Side-chain replacements in a nanobody against a DUF2845 protein

The target is a DUF2845 domain-containing protein from Xanthomonadales.

Target sequence: MIRILPILLLTSLAMTANAQDPAAADTFEREALKALKAAHAAKKSVVIHIGGQTVAGGIKAIGPDSIIISNREHATIIVRRERIDAIEAD

Starting nanobody, numbered sequentially along the chain: QVQLVESGGGLVQPRGSLRLSCAASGFISDIYRMSWYRQAPGKEREMVSTIYLFPGSTNYSDSVKGRFTISRDNAKNTVYLHMNSLKPEDTAVYYCNARSLSGSPWGQGTQVTVSS

Modelled complex:
């Protein structure tokens, strides 16, 4: 569907049970990064879930493997992107 | 905006091993997934292995499970494909792909040939 030309076949093309569906597999990863980037640009706070804990604050930086968050209690909180379970963002 | 450069391909004997590298540069913080694909002559390009940067999990096609390992060196922004127990059927051009918020670039490919 996404890769319109040629519509009939190709794209997510191969719906094999063993081939990972790129769109479904990417949903968390793409939307999470998108939400972080949007919140950073808008200077809005997020809530990050990590192993049953939460960290809330403004995003100071988004790196290739970590993000830096700041809140009233801590000027610097470094979160590894690979450890994030969920993101609450507006 | 993300560039990918593969290396490490070559000619190898059956049951041999090879390590492919894919170095990423540019806006690498936009990347949320990196993958290896391969394409043999006359066949469609197929996924070989994927590493997610969010969360840090990995995935493999059935044809390579137990023989290939994908890993990432965060300090070098490089993804590796460790290929063991190579078979003639693994002969292909191997491509690195990144999924990023600004696009899904491909490398130019590196040839792997497993000779009999």
């Amino acid at each position: 569907m996404i890769r319109i030309l040629p519509i009939l076949l190709l794209t997510s093309l191969a719906m094999t049970a063993n081939a990972q569906d790129p769109a479904a597999a990417d949903t968390f990863e793409r939307e999470a990064l998108k939400a972080l980037k949007a919140a950073h640009a808008a200077k809005k706070s997020v809530v990050i879930h990590i192993g049953g804990q939460t960290v809330a604050g403004g995003i100071k930086a988004i790196g290739p493997d970590s993000i830096i968050i700041s809140n009233r209690e801590h000027a610097t909180i470094i979160v590894r992107r690979e450890r994030i379970d969920a993101i609450e963002a507006d | 905006q993300v560039q990918l450069v593969e290396s490490g391909g070559g000619l190898v004997q059956p049951r041999g091993s090879l390590r492919l590298s894919c170095a990423a540069s540019g806006f690498i913080s936009d990347i949320y997934r990196m993958s290896w694909y391969r394409q043999a002559p006359g066949k469609e390009r197929e996924m070989v292995s994927t590493i997610y940067l969010f969360p840090g999990s990995t995935n493999y096609s059935d044809s390579v499970k137990g023989r290939f390992t994908i890993s990432r060196d965060n300090a070098k922004n490089t993804v590796y494909l460790h290929m063991n127990s190579l078979k003639p059927e693994d002969t292909a051009v191997y491509y690195c792909n990144a999924r990023s918020l600004s696009g899904s670039p491909w490398g130019q490919g590196t040839q792997v040939t497993v000779s009999s």

All structures and binding outcomes described here are computed predictions, not measurements.

The first variant makes two replacements in the binder, Y32N and F54R. Y32, in CDR1, lies against target D26, E29, R30 and L33, while F54, in CDR2, sits among target F28, E29, A32, L36, R81, I84 and I87. The predicted effect on binding is strongly unfavorable. No reliable bound arrangement emerges, and the starting design remains the baseline. Trading two aromatic rings for polar groups probably costs packing, but their separate effects are unknown.

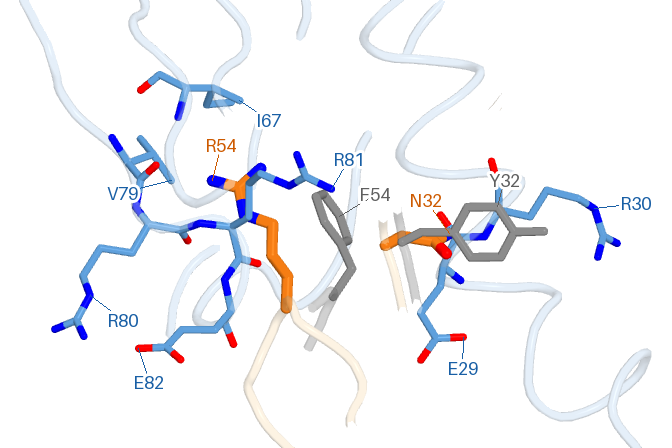
Y32N and F54R near target E29, R30, R81 and E82, with old side chains gray, new ones orange and target residues blue. Each close-up shows one of several predicted models, with close polar atoms joined by dashes; the text follows the consensus of the predictions, so the two can differ.

The next variant carries Y32K alone, replacing the ring that covers the target helix from D26 to L33. Predicted affinity for the target is greatly worsened. The binder cannot be placed with confidence. Although lysine complements the nearby acids in charge, it probably cannot replace tyrosine's broad, flat surface.

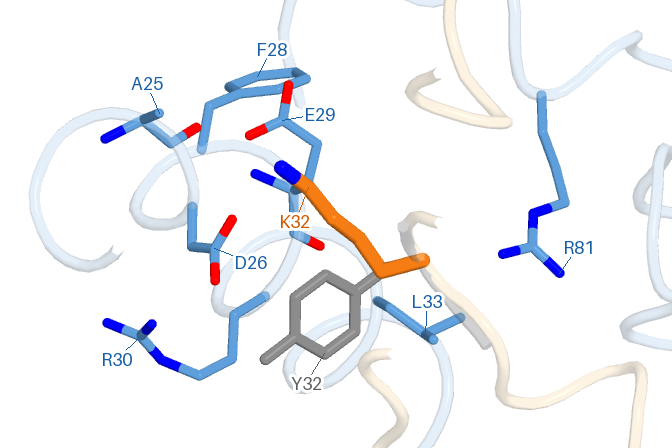
Y32K beside target D26, E29, R30 and L33.

F54A removes the binder's ring from the largely nonpolar patch around target F28, A32, L36 and I84. The computed consequence is that binding improves. A54 touches only target R81, and the binder shifts: its Y32 and Y52 gain hydrogen bonds to target D26, while its I28 and S29 lose contacts with target G63, P64 and R81. The benefit may come from this repositioning more than from alanine itself. F54A enters the baseline.

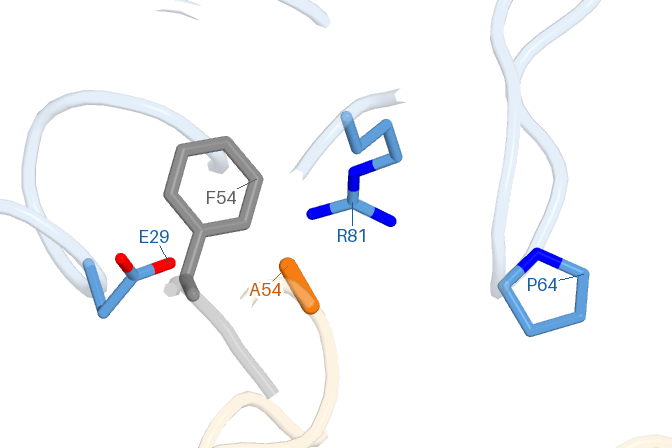
F54A with target E29, P64 and R81.

S29M replaces a CDR1 serine that hydrogen-bonds to target K37. Following this replacement, the target is expected to be bound far more weakly than by the baseline. No dependable complex is obtained. Methionine lacks the hydroxyl and may also be too long for this site.

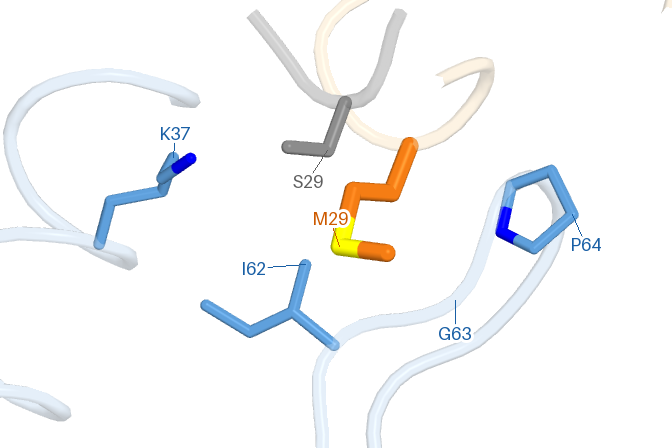
S29M near target K37, I62, G63 and P64.

P55R and L101N come together. Binder P55 rests on target E29, and L101, in CDR3, lies along target R30, L33 and K34. The modelled effect on binding is very unfavorable. The binder's position becomes uncertain. Asparagine may forfeit leucine's nonpolar contact, or arginine may fit poorly in CDR2; the pair does not distinguish these explanations.

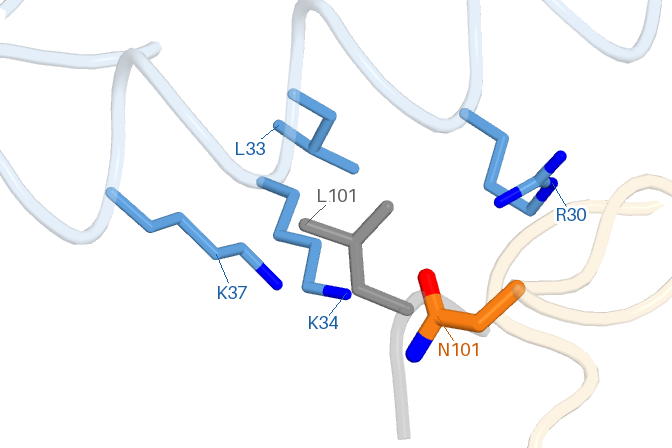
L101N beside target R30, L33, K34 and K37.

Y52R changes a CDR2 tyrosine that lies against target A25, D26 and E29 and hydrogen-bonds to D26 and the P22 backbone. Predicted affinity falls sharply. R52 keeps similar packing and forms a salt bridge with target E29, but the tyrosine's hydrogen bonds disappear, as does the one from binder Y32 to target D26. Neither the new charge pair nor restored contacts at binder I28 and S29 appear to compensate.

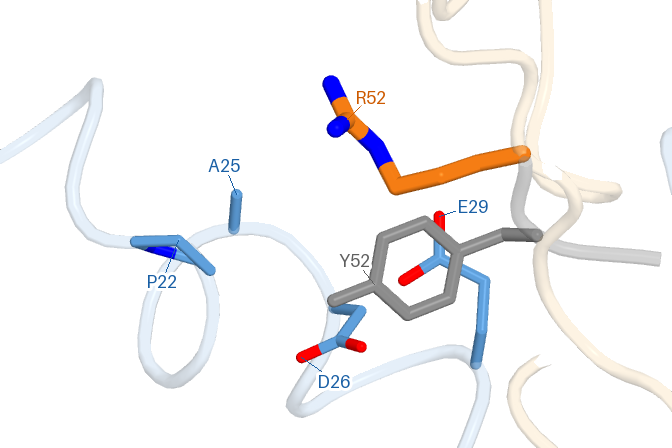
Y52R with target P22, A25, D26 and E29.

R33D reverses the charge of a CDR1 residue that forms a salt bridge with target D26. The consequence, as computed, is much poorer binding. There is no trustworthy complex to inspect, but an aspartate facing target D26 would be likely to turn attraction into repulsion.

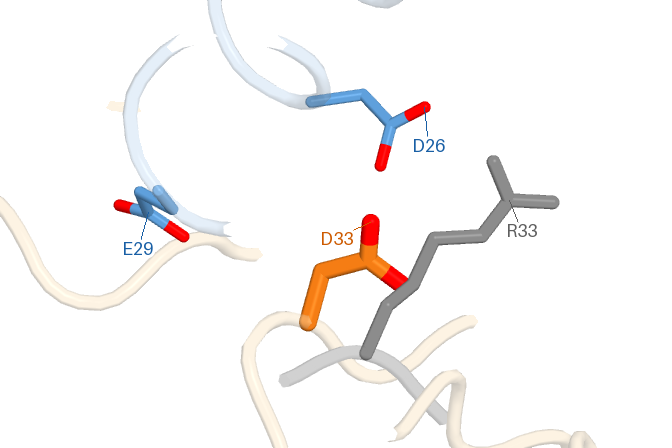
R33D near target D26 and E29.

Y52K and P55K put two lysines into CDR2, where the tyrosine contacts target P22, A25, D26 and E29 and the proline touches E29. After these replacements, the target is predicted to be bound less well than by the baseline. K52 hydrogen-bonds to the backbone of target A25 and touches E29, while K55 only grazes target E29 and E82. The binder also loses the hydrogen bond from its Y32 to target D26 and the salt bridge from its R72 to target D65, which may contribute.

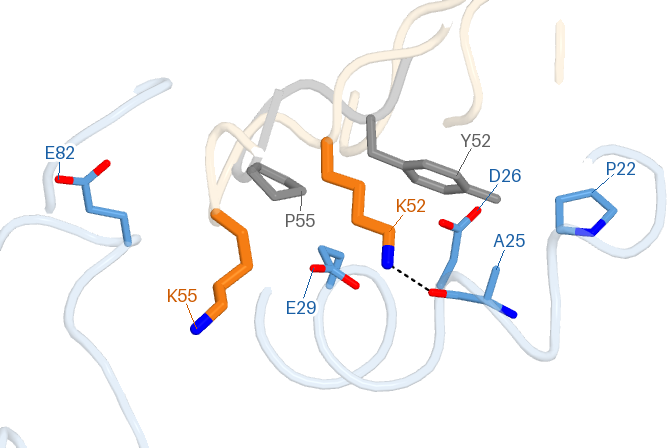
Y52K and P55K with target P22, A25, D26, E29 and E82.

D30N neutralizes the CDR1 aspartate that forms a salt bridge with target K37. Its predicted effect is strongly unfavorable for binding. The binder finds no convincing placement. Because asparagine is almost the same size and shape as aspartate, the negative charge is probably what matters.

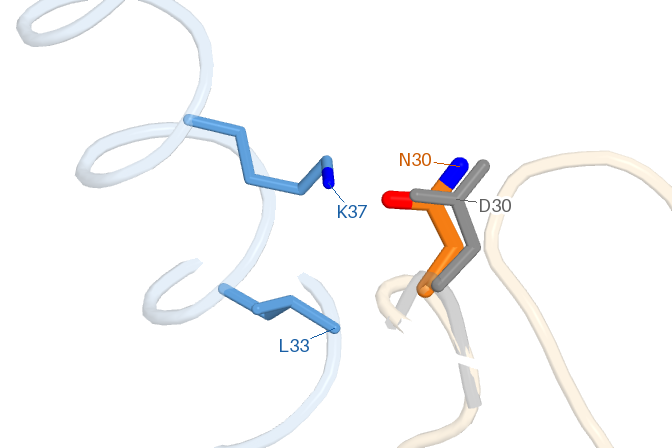
D30N beside target L33 and K37.

P55H puts histidine in place of the binder proline resting on target E29. Modelled affinity for the target is much reduced. The bound arrangement is too uncertain for contacts to explain why, though a bulky ring close to the backbone may be hard to accommodate.

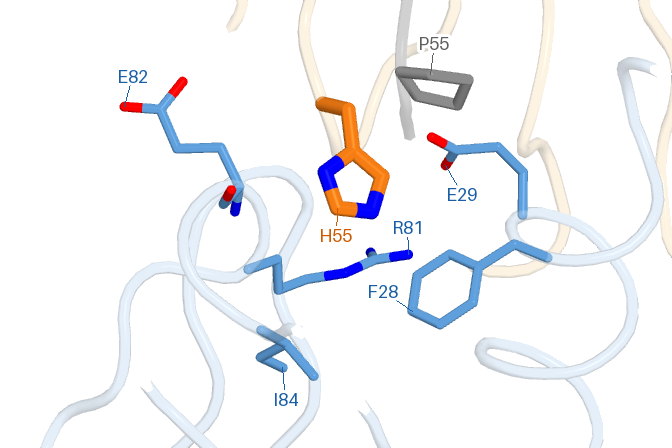
P55H near target F28, E29, R81, E82 and I84.

A54F and P55L enlarge adjacent CDR2 residues that touch target R81 and E29, respectively. The computed result is that binding worsens. F54 returns to the patch around target A32, L36 and I84, and L55 meets target A25 and F28. However, the binder shifts, and its Y32 and Y52 lose their hydrogen bonds to target D26. The added packing may not repay that displacement. The baseline still carries only F54A.

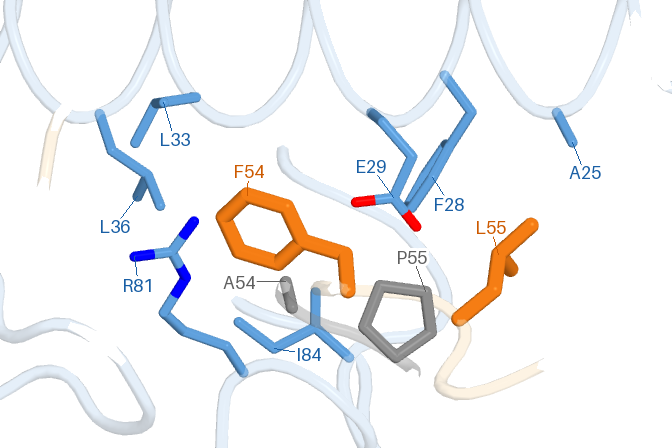
A54F and P55L among target A25, F28, E29, L33, L36, R81 and I84.

P55K is now made alone, again replacing the proline beside target E29. With it, the target is expected to be bound better than by the baseline. K55 lies along target F28, E29 and E82 and hydrogen-bonds to the backbone of E82 and I84. The binder backbone at 54 and 55 also bonds to target E29, although binder R99 loses its salt bridge with target D26. Lysine seems suited to crossing this surface and presenting its amino group to backbone carbonyls. The result also points to Y52K as the liability in the earlier lysine pair. P55K joins F54A in the baseline.

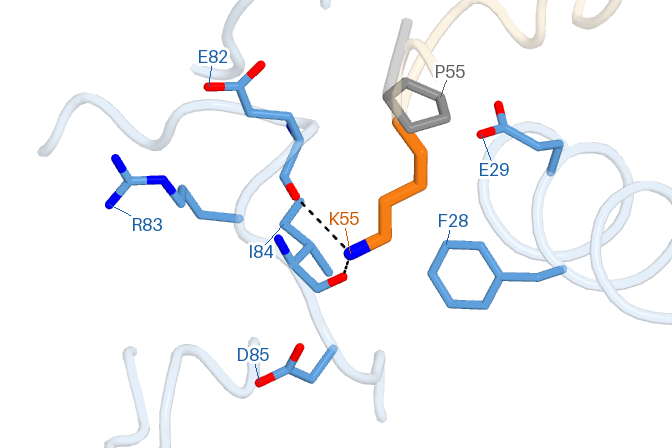
P55K with target F28, E29, E82 and I84.

K55G removes that lysine side chain, which reaches past target F28 and E29 to the backbone of E82 and I84. The effect on predicted binding is severely unfavorable. G55 merely brushes target E82, and binder N74 loses contact with target P64. This suggests that lysine's own contacts, and not simply the removal of proline, produce its benefit. Glycine may also loosen the loop.

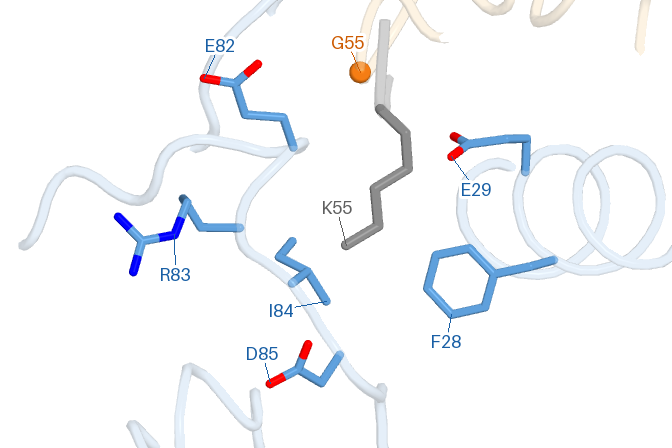
K55G with target F28, E29, E82 and I84.

Y52R is tested on the updated baseline, where the tyrosine rests against target A25, D26 and E29. Computed affinity is again greatly worsened. This time R52 forms a salt bridge with target D26 and hydrogen-bonds to the A25 backbone. These contacts do not explain the loss, but the repeated result suggests that a ring suits this position better than a long, flexible cation.

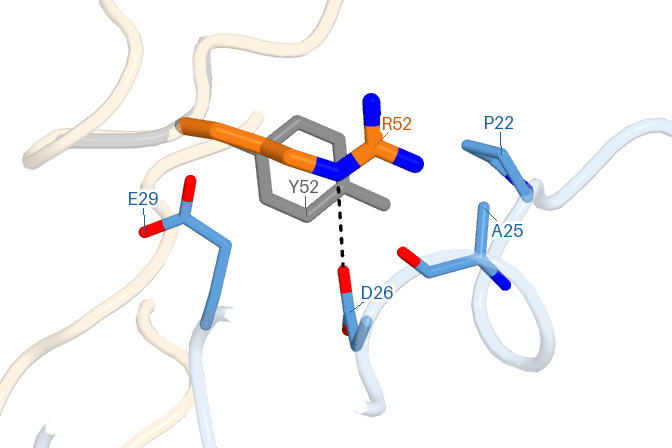
Y52R beside target P22, A25, D26 and E29.

I31V shortens a CDR1 residue that makes only glancing contact with target L33. The predicted consequence is that binding holds about level. Valine makes the same marginal contact, so the missing methyl group probably contributes little. The baseline keeps I31.

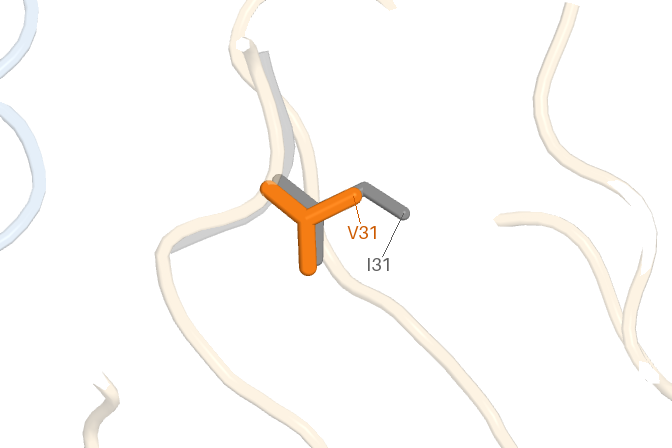
I31V in the binder, with no target residue close enough to be drawn.

Y52H places a smaller ring where the binder's tyrosine meets target A25, D26 and E29. Following this replacement, the target is expected to be bound about as well as by the baseline. H52 contacts target P22, A25 and E29 and hydrogen-bonds to D26 and the P22 backbone, while binder T50 gains contact with P22. A flat ring with a polar group appears sufficient here. With no clear gain, Y52 stays.

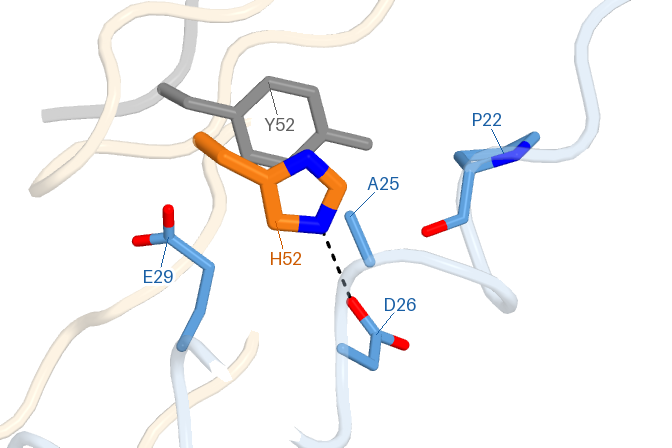
Y52H with target P22, A25, D26 and E29.

Y32K is repeated in this background, where the tyrosine hydrogen-bonds to target D26 and lies against D26, E29 and R30. The modelled effect is highly unfavorable for binding. Once more no reliable complex results, suggesting that the changes in CDR2 have not relieved the dependence on this CDR1 ring.

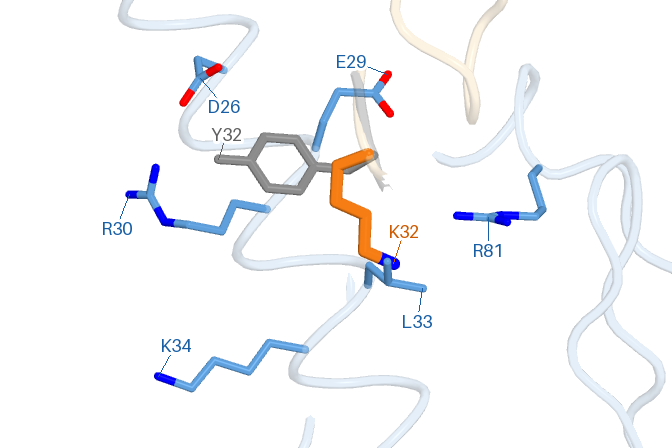
Y32K near target D26, E29, R30 and L33.

L53M and A54F alter two CDR2 neighbors. L53 scarcely reaches target E29 and P64, while A54 touches target R81 and hydrogen-bonds through its backbone to E29. Predicted affinity for the target is greatly improved. M53 adds a backbone hydrogen bond to target E29, and F54 keeps its own while settling among target F28, E29, A32, L33, L36, R81 and I84. With M53 and K55 beside it, the ring may fill this patch without disturbing the rest of the interface. Neither replacement is tested alone in this background, so the gain belongs to the pair, and both are kept.

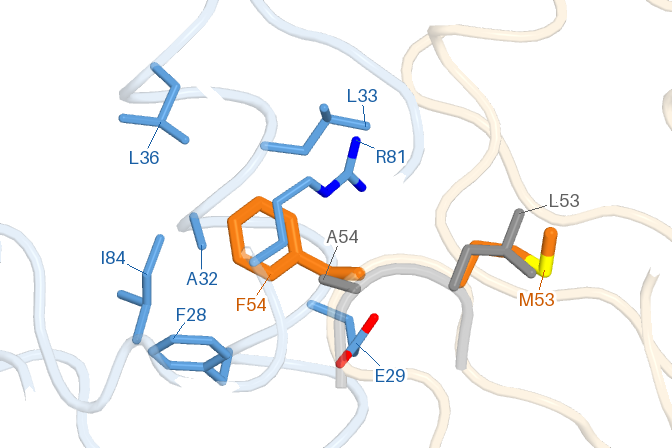
L53M and A54F among target F28, E29, A32, L33, L36, R81 and I84.

This variant is the best overall, with a confidently modelled interface and far better predicted binding than the starting nanobody. Because F54 is restored, it differs from the start only by L53M and P55K.

Final sequence: QVQLVESGGGLVQPRGSLRLSCAASGFISDIYRMSWYRQAPGKEREMVSTIYMFKGSTNYSDSVKGRFTISRDNAKNTVYLHMNSLKPEDTAVYYCNARSLSGSPWGQGTQVTVSS

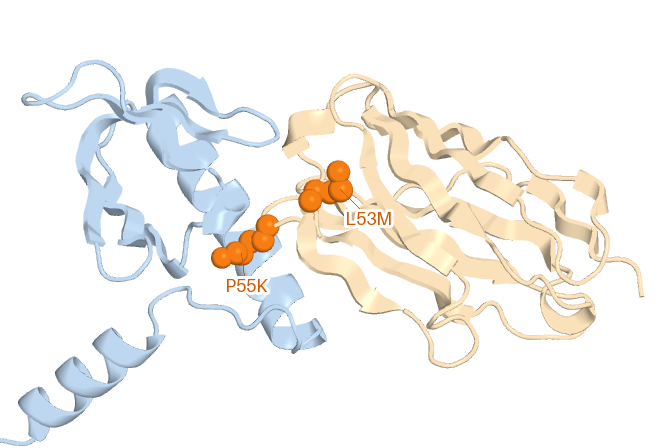
The whole final complex, with the target pale blue, the binder pale orange and the side chains of L53M and P55K as orange spheres.

Against this target, the predictions favor a CDR2 with M53, F54 and K55. Its backbone hydrogen-bonds to target E29, its phenylalanine covers the nonpolar patch around target F28, A32, L36 and I84, and its lysine reaches the backbone of target E82 and I84. These positions are best judged together, since alanine is favored over phenylalanine at 54 when the neighbors are L53 and P55.

Along the target helix, the predictions favor polar aromatic rings on the binder: tyrosine at 32, and tyrosine or histidine at 52. They also favor a positive residue at binder 33 facing target D26, and a small hydrogen-bonding residue at 29 and an acid at 30, both facing target K37. Binder L101 supplies nonpolar contact with target L33, K34 and K37, though its contribution is not isolated, and position 31 accepts isoleucine or valine.

The predictions disfavor lysine at binder 32, lysine or arginine at 52, methionine at 29, neutralizing 30, reversing the charge at 33, and histidine or glycine at 55. Although target D26 and E29 are acidic, a positive charge is a poor predicted substitute for the tyrosines that lie against them.